User: My target is an arrestin-like N-terminal domain-containing protein from an uncultured archaeon: MNILEPGGTLDIGLKKDSFMPGEMLKGRVKLILDKPVKARRFLISLIGEEWVDVSCGSGKSQRAKKEEIKIHGDEIELSGETVYDLVEKDFEFKIPEDAPPTIEGNGAGLRWFLHAKLDISMGRDKNARRELFVY

My starting design is a 66-residue minibinder: DYSIYYEDIMKAEEIYESSKDREEAVERFKKYLEEVEKSDDEQRRRYAKIILIMLENGDFKFPLFR

Predicted complex (target, then binder):
Amino acid sequence: MNILEPGGTLDIGLKKDSFMPGEMLKGRVKLILDKPVKARRFLISLIGEEWVDVSCGSGKSQRAKKEEIKIHGDEIELSGETVYDLVEKDFEFKIPEDAPPTIEGNGAGLRWFLHAKLDISMGRDKNARRELFVY
Amino acid sequence: DYSIYYEDIMKAEEIYESSKDREEAVERFKKYLEEVEKSDDEQRRRYAKIILIMLENGDFKFPLFR
Repeated sequence: MNILEPGGTLDIGLKKDSFMPGEMLKGRVKLILDKPVKARRFLISLIGEEWVDVSCGSGKSQRAKKEEIKIHGDEIELSGETVYDLVEKDFEFKIPEDAPPTIEGNGAGLRWFLHAKLDISMGRDKNARRELFVY
Repeated sequence: DYSIYYEDIMKAEEIYESSKDREEAVERFKKYLEEVEKSDDEQRRRYAKIILIMLENGDFKFPLFR
């Protein structure tokens, strides 16, 4: 088991990974824990994020350095404070009408992803991430 | 309606198709994006800046979206 997170699995299920701005994204998250864990809430988020990492560059003069800027953050509370063991939840997000398209290079990009989080009261959170492609 | 960011990135396709080679396309697209960086729209400027960094690093793809 990973000493950073409780044992089990957290999976984000989607029928497809590619979307257009304004399109509805529908999915299902499944959480299975090895032992019951008290957590404050179970969350799923749609995140759009710009990133630049000069350390990956060719050594050319750069005006940017290592940074990340969240351009979109939409969050859904799937379930509240309780003892978690086995949970499956449907969710949906609308991809923003003005979403910038996904572009990924070695030293810079704009990415879209889903982030599922079990916010654990006493211990490390459990996290999962699923990359998306927005046209 | 497509977003302005989509229009900015798709300008690359127009430029690529009308350019003799990749080097010309890169220089022309950089010039276009430098004008975009003068926009009042902060997010549009940042999107253009990301693309400019990718062009400088040589990891911006022509054509886009396969």

How does it sit?

Advisor: Binder helix 3 lies against the target's strand residues E50, V52 and A108–L110, and loop residues P100–I103. Helix 1 and the N-terminus reach target M20, D98–I103 and Y135, while binder D59 meets the target's G105–N106 loop. All structures and binding effects here are computed, not measured.

User: What does F65K do?

Advisor: Binder F65, in the C-terminal loop, rests against target F133. Predicted binding is essentially unchanged, so the starting design remains the incumbent, the best so far. K65 finds no lasting partner, suggesting that the aromatic contact is dispensable.

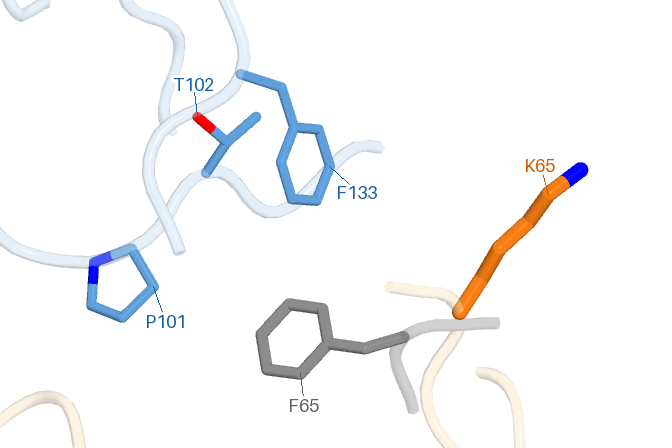
F65K near target P101, T102 and F133, with the old side chain gray, the new one orange and target residues blue. The close-ups each come from a single predicted structure, whose polar contacts are dashed; a bond that most other predictions lack is treated as absent in the text.

User: What about M54Y+E56R+D59E?

Advisor: On binder helix 3, M54 touches target I103 and A108, while E56 has no regular partner. D59 touches target G105 and hydrogen-bonds to the N106 backbone. The variant is predicted to diminish binding sharply, and has no reliable placement. Tyrosine may crowd the site, or glutamate overshoot the hydrogen bond, but the effects cannot be separated.

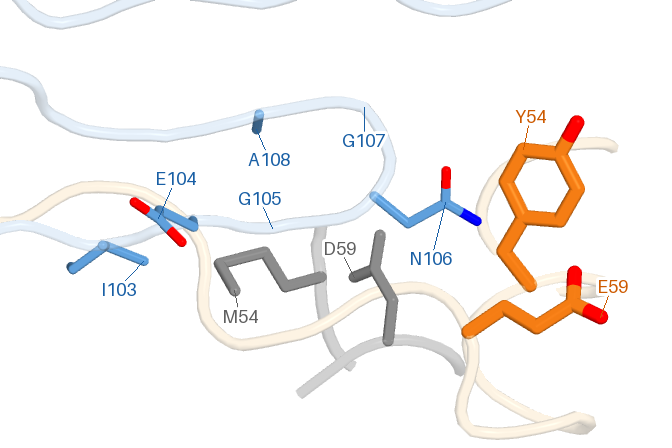
D59E and M54Y beside target I103–A108.

User: And F65E?

Advisor: This replaces the binder ring lying against target F133 with an acid. It is predicted to diminish binding greatly, leaving the pose uncertain. Since lysine is tolerated, negative charge at this spot is a likelier cause than the missing ring.

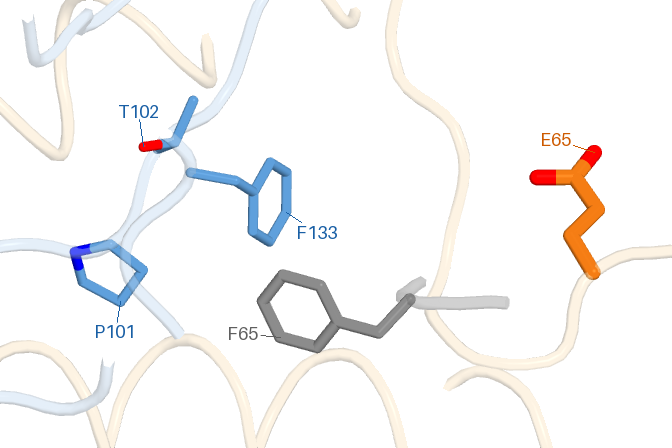
F65E overlaid on the earlier design's pose, near target P101, T102 and F133.

User: How does F65V fare?

Advisor: The same F133 partner becomes a small, branched hydrophobe, and the mutation is predicted to diminish binding. V65 makes no stable contact, and binder Y5 shifts from target D98 to P101. Lysine also loses F133, so that loss cannot explain the result.

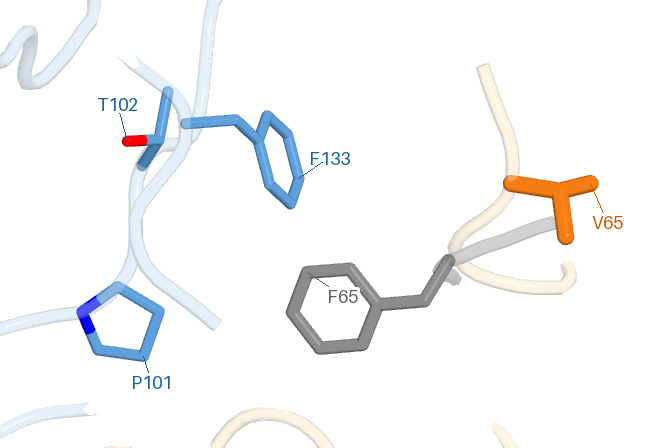
F65V near target P101, T102 and F133.

User: What happens with E37W?

Advisor: Binder E37, on helix 2, has no consistent target contact. Tryptophan there is predicted to diminish binding, and the variant's placement is unreliable. The contacts do not explain why.

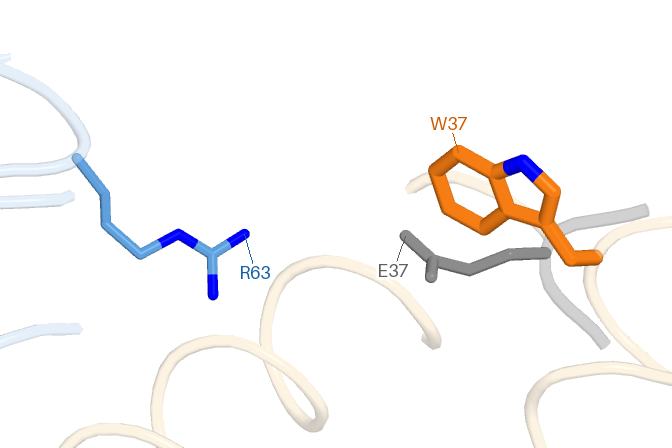
E37W with target R63.

User: And R46T+Y47E+I53R?

Advisor: All sit on binder helix 3. R46 forms a salt bridge with target E50 and touches I69. Y47 nestles among target P100, P101, I103 and L110, hydrogen-bonding to the P101 backbone, while I53 meets target V52 and A108. Together the mutations are predicted to diminish binding severely, with no dependable pose. Removing a salt bridge while putting charges on hydrophobic patches probably accounts for this.

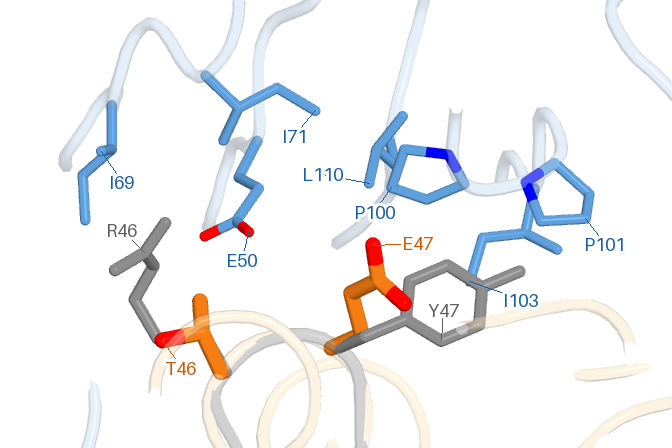
Y47E and R46T overlaid on the earlier design's pose, near target E50, I69, P100, P101 and L110.

User: What does I50L+E56W+N57S do?

Advisor: Binder I50 lies against target E50, A108 and G109. Binder E56 has no regular partner, and N57 grazes target G107. The prediction is diminished binding. L50 trades A108 for L110, while W56 and S57 hold no contacts. Binder Y6, I9 and I53 also lose target P101, I103 and A108, respectively, hinting at a shifted fit.

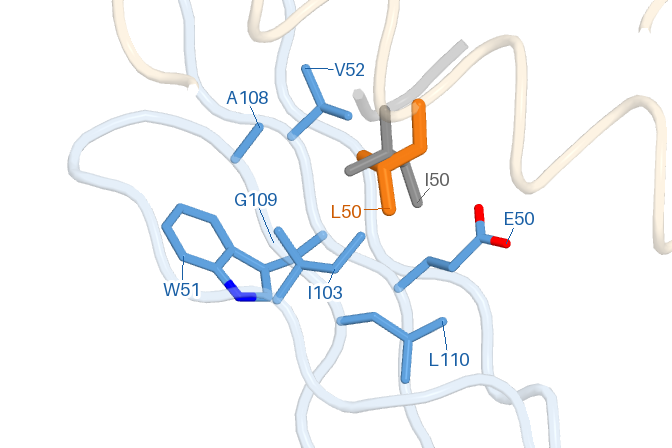
I50L among target E50, V52, I103 and A108–L110.

User: What about Y2F+I50V+E56Q?

Advisor: Binder Y2 touches target M20, I50 sits on target E50, A108 and G109, and E56 is unengaged. This variant is predicted to diminish binding substantially and cannot be placed reliably. Valine may underfill the site, though the other mutations could contribute.

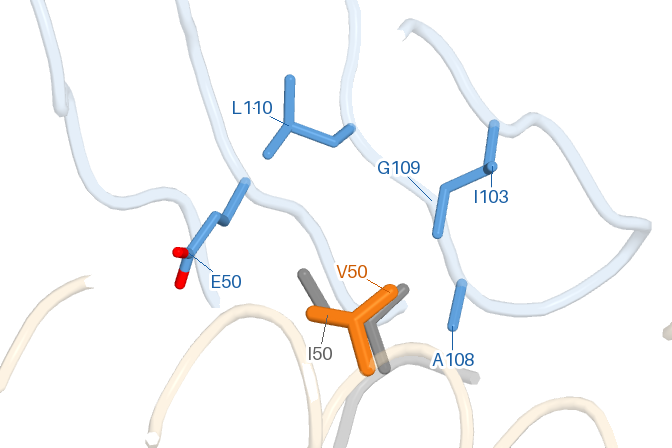
I50V among target E50, I103 and A108–L110.

User: And Y47A alone?

Advisor: Binder Y47 supplies the ring among target P100, P101, I103 and L110, plus the hydrogen bond to the P101 backbone. Alanine is predicted to diminish binding drastically, and no trustworthy pose emerges. A methyl group can provide neither interaction, so this tyrosine appears to be an anchor.

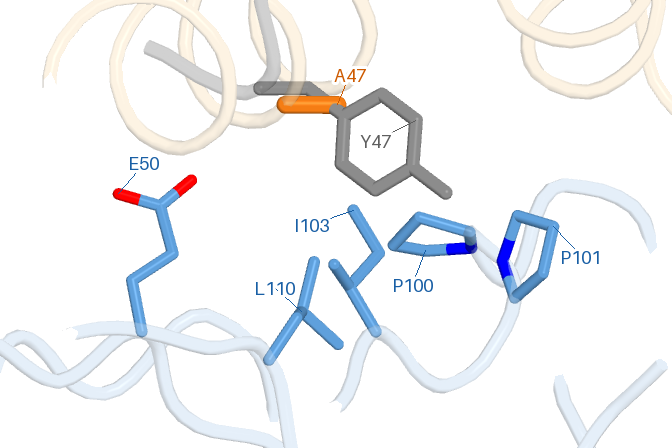
Y47A facing target P100, P101, I103 and L110.

User: How does R46K fare?

Advisor: Binder R46 pairs with target E50 and leans on I69. Lysine keeps the charge and is predicted to diminish binding sharply, leaving the placement in doubt. Arginine's reach and flat, hydrogen-bonding guanidinium group probably matter beyond charge alone.

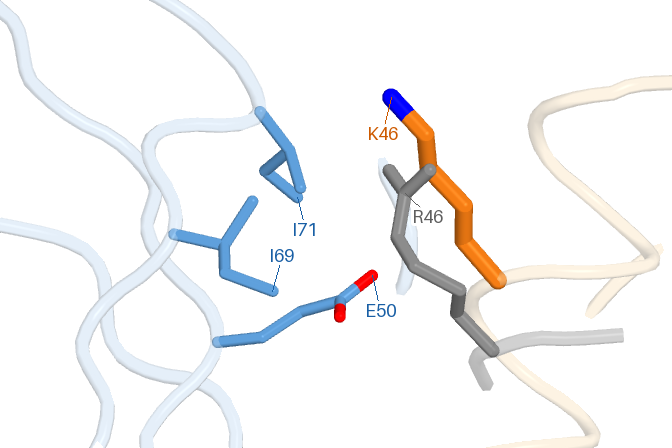
R46K near target E50, I69 and I71.

User: What happens with Y6Q+M54V+L64D?

Advisor: Binder Y6, on helix 1, touches target P101 and Y135. M54 meets target I103 and A108, and loop residue L64 has no stable partner. The variant is predicted to boost binding greatly and becomes the incumbent, carrying all three mutations forward.

Q6 now touches target P21, V54 sits against target G105 and A108, and D64 stays unengaged. Binder N57 gains a hydrogen bond to the target's N106 backbone, although the contacts of binder Y2 with M20, I9 with I103 and D59 with G105 disappear. Compact valine may let helix 3 settle against the loop, but no mutation can be credited alone.

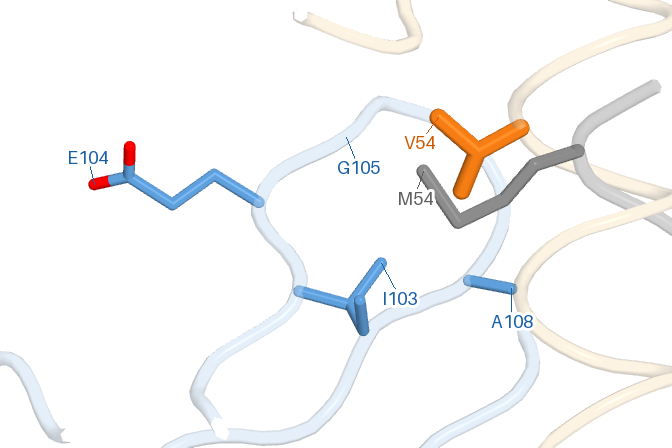
M54V beside target I103, E104, G105 and A108.

User: And Y2L+Q6R+V54L?

Advisor: In the incumbent, Y2 is unengaged, Q6 touches target P21, and V54 meets target G105 and A108. Relative to it, these mutations are predicted to diminish binding markedly. L2 finds no partner, R6 hydrogen-bonds to the target's Y135 backbone, and L54 keeps valine's neighbours. Binder N57 loses its bond to target N106, perhaps because leucine holds the helix away.

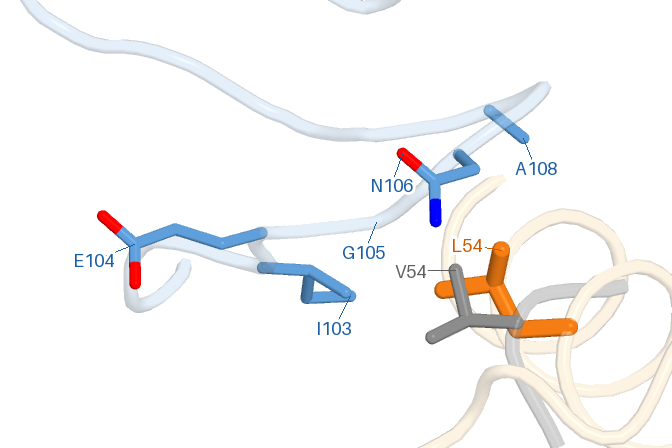
V54L beside target I103–N106 and A108.

User: What about V54F alone?

Advisor: Binder V54 rests on target G105 and A108. Phenylalanine is predicted to diminish binding by a wide margin, with no credible pose. The ring probably needs more room than this loop offers, consistent with the tyrosine and leucine variants.

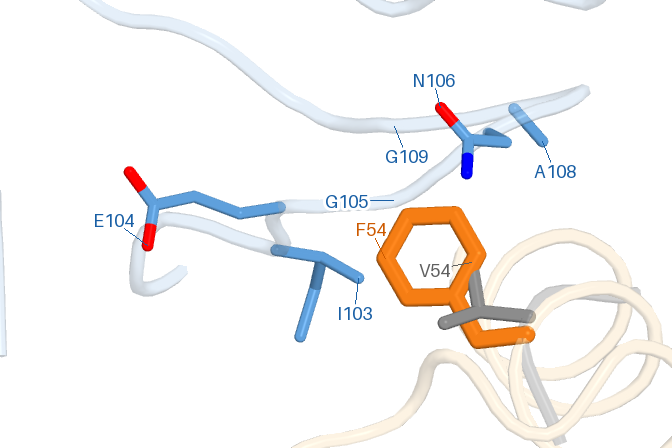
V54F overlaid on the earlier design's pose, near target I103–N106, A108 and G109.

User: What does Q6N+Y47F+I53K do?

Advisor: Binder Q6 touches target P21, and I53 covers target V52 and A108. Y47 contacts target P100, I103 and L110 and bonds to the P101 backbone. Predicted binding is greatly diminished, and the placement is unresolved. Phenylalanine lacks the hydrogen-bonding hydroxyl and lysine brings charge to a hydrophobic patch, so either could be responsible, as could the shorter N6.

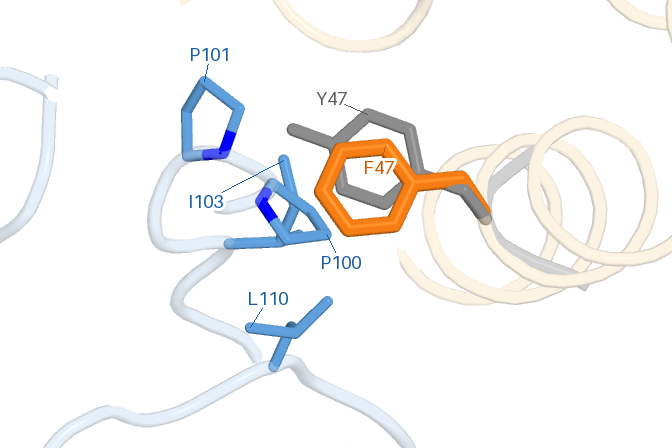
Y47F overlaid on the earlier design's pose, among target P100, P101, I103 and L110.

User: And Q43K+Y47M+D59H?

Advisor: Binder Q43, on helix 3, brushes target E50, I71 and P100. Y47 occupies its site by target P101, and D59 hydrogen-bonds to the backbone and side chain of target N106. The combination is predicted to diminish binding heavily and yields no reliable pose. Disrupted hydrogen bonds at binder positions 47 and 59 are plausible causes, though neither is isolated.

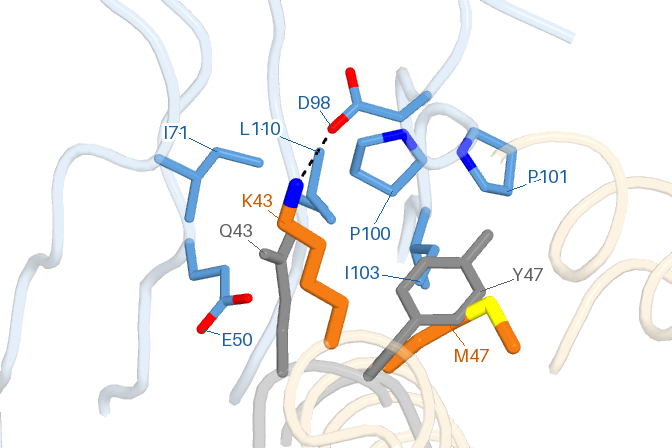
Y47M and Q43K near target E50, I71, P100, P101 and L110.

User: How does I50L fare by itself?

Advisor: The incumbent's I50 touches target E50, I103, A108 and G109. Its isomer is predicted to diminish binding steeply. L50 exchanges A108 and G109 for L110. Binder N57 gains contact with target N106, but D59 loses its hydrogen bonds there and Q6 leaves target P21. Leucine's different branching seems to shift the binder, echoing the earlier L50 variant's loss of A108.

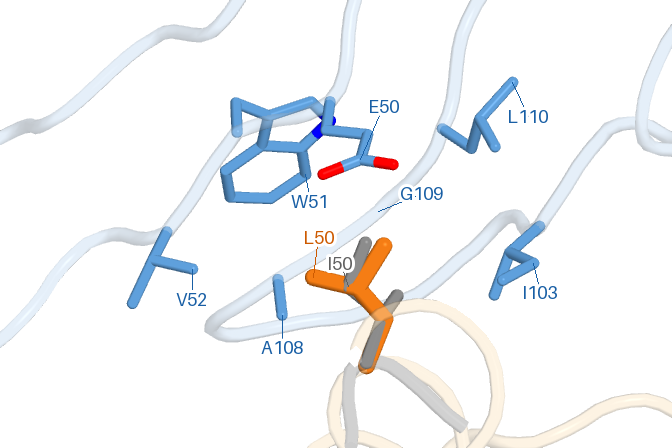
I50L among target E50, V52, I103 and A108–L110.

User: What about S3N?

Advisor: Binder S3, in the N-terminal loop, only skims target E97, D98 and A99. Asparagine is predicted to boost binding, making this variant the incumbent. N3 hydrogen-bonds to the backbones of target E97 and A99 and rests against D98, while binder Q6 gains a bond to the target's Y135 backbone. The longer amide probably reaches backbone groups that serine cannot.

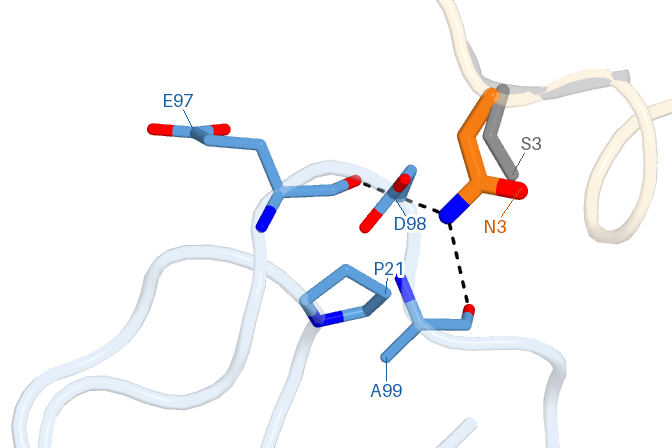
S3N near target P21 and E97–A99.

User: Which design is best overall?

Advisor: It carries S3N+Y6Q+M54V+L64D, has a confidently modelled interface, and is predicted to boost binding greatly over the start: DYNIYQEDIMKAEEIYESSKDREEAVERFKKYLEEVEKSDDEQRRRYAKIILIVLENGDFKFPDFR

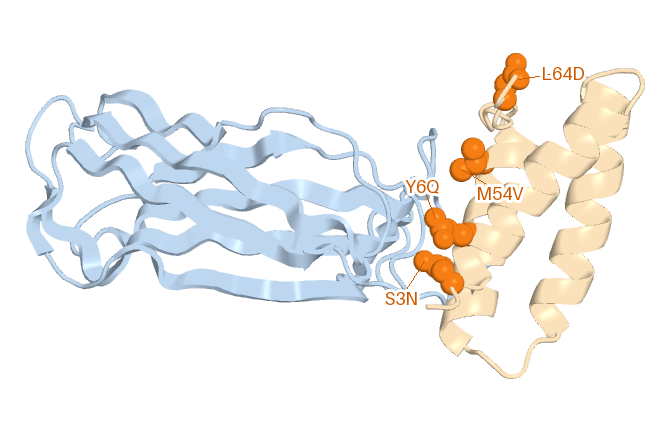
The final complex, with the target pale blue, the binder pale orange and side chains differing from the start as orange spheres.

User: What does this target want from a binder?

Advisor: The predictions favor a closely fitted helix 3. Binder position 46 needs arginine for target E50, and 47 favors tyrosine to fill the P100, I103 and L110 site while bonding to the P101 backbone. Position 50 prefers isoleucine against target A108 and G109. Evidence from combined mutations also suggests a hydrophobe at 53 and compact valine at 54.

Around that core, the predictions favor polar side chains that reach the target's backbone: binder N3 for E97 and A99, Q6 for Y135, and N57 and D59 for N106. Of these, only N3's benefit is isolated.

They argue against bulk at binder position 54, glutamate or valine at 65, and tryptophan at 37. Even conservative swaps in the core, such as R46K and I50L, are predicted to diminish binding sharply.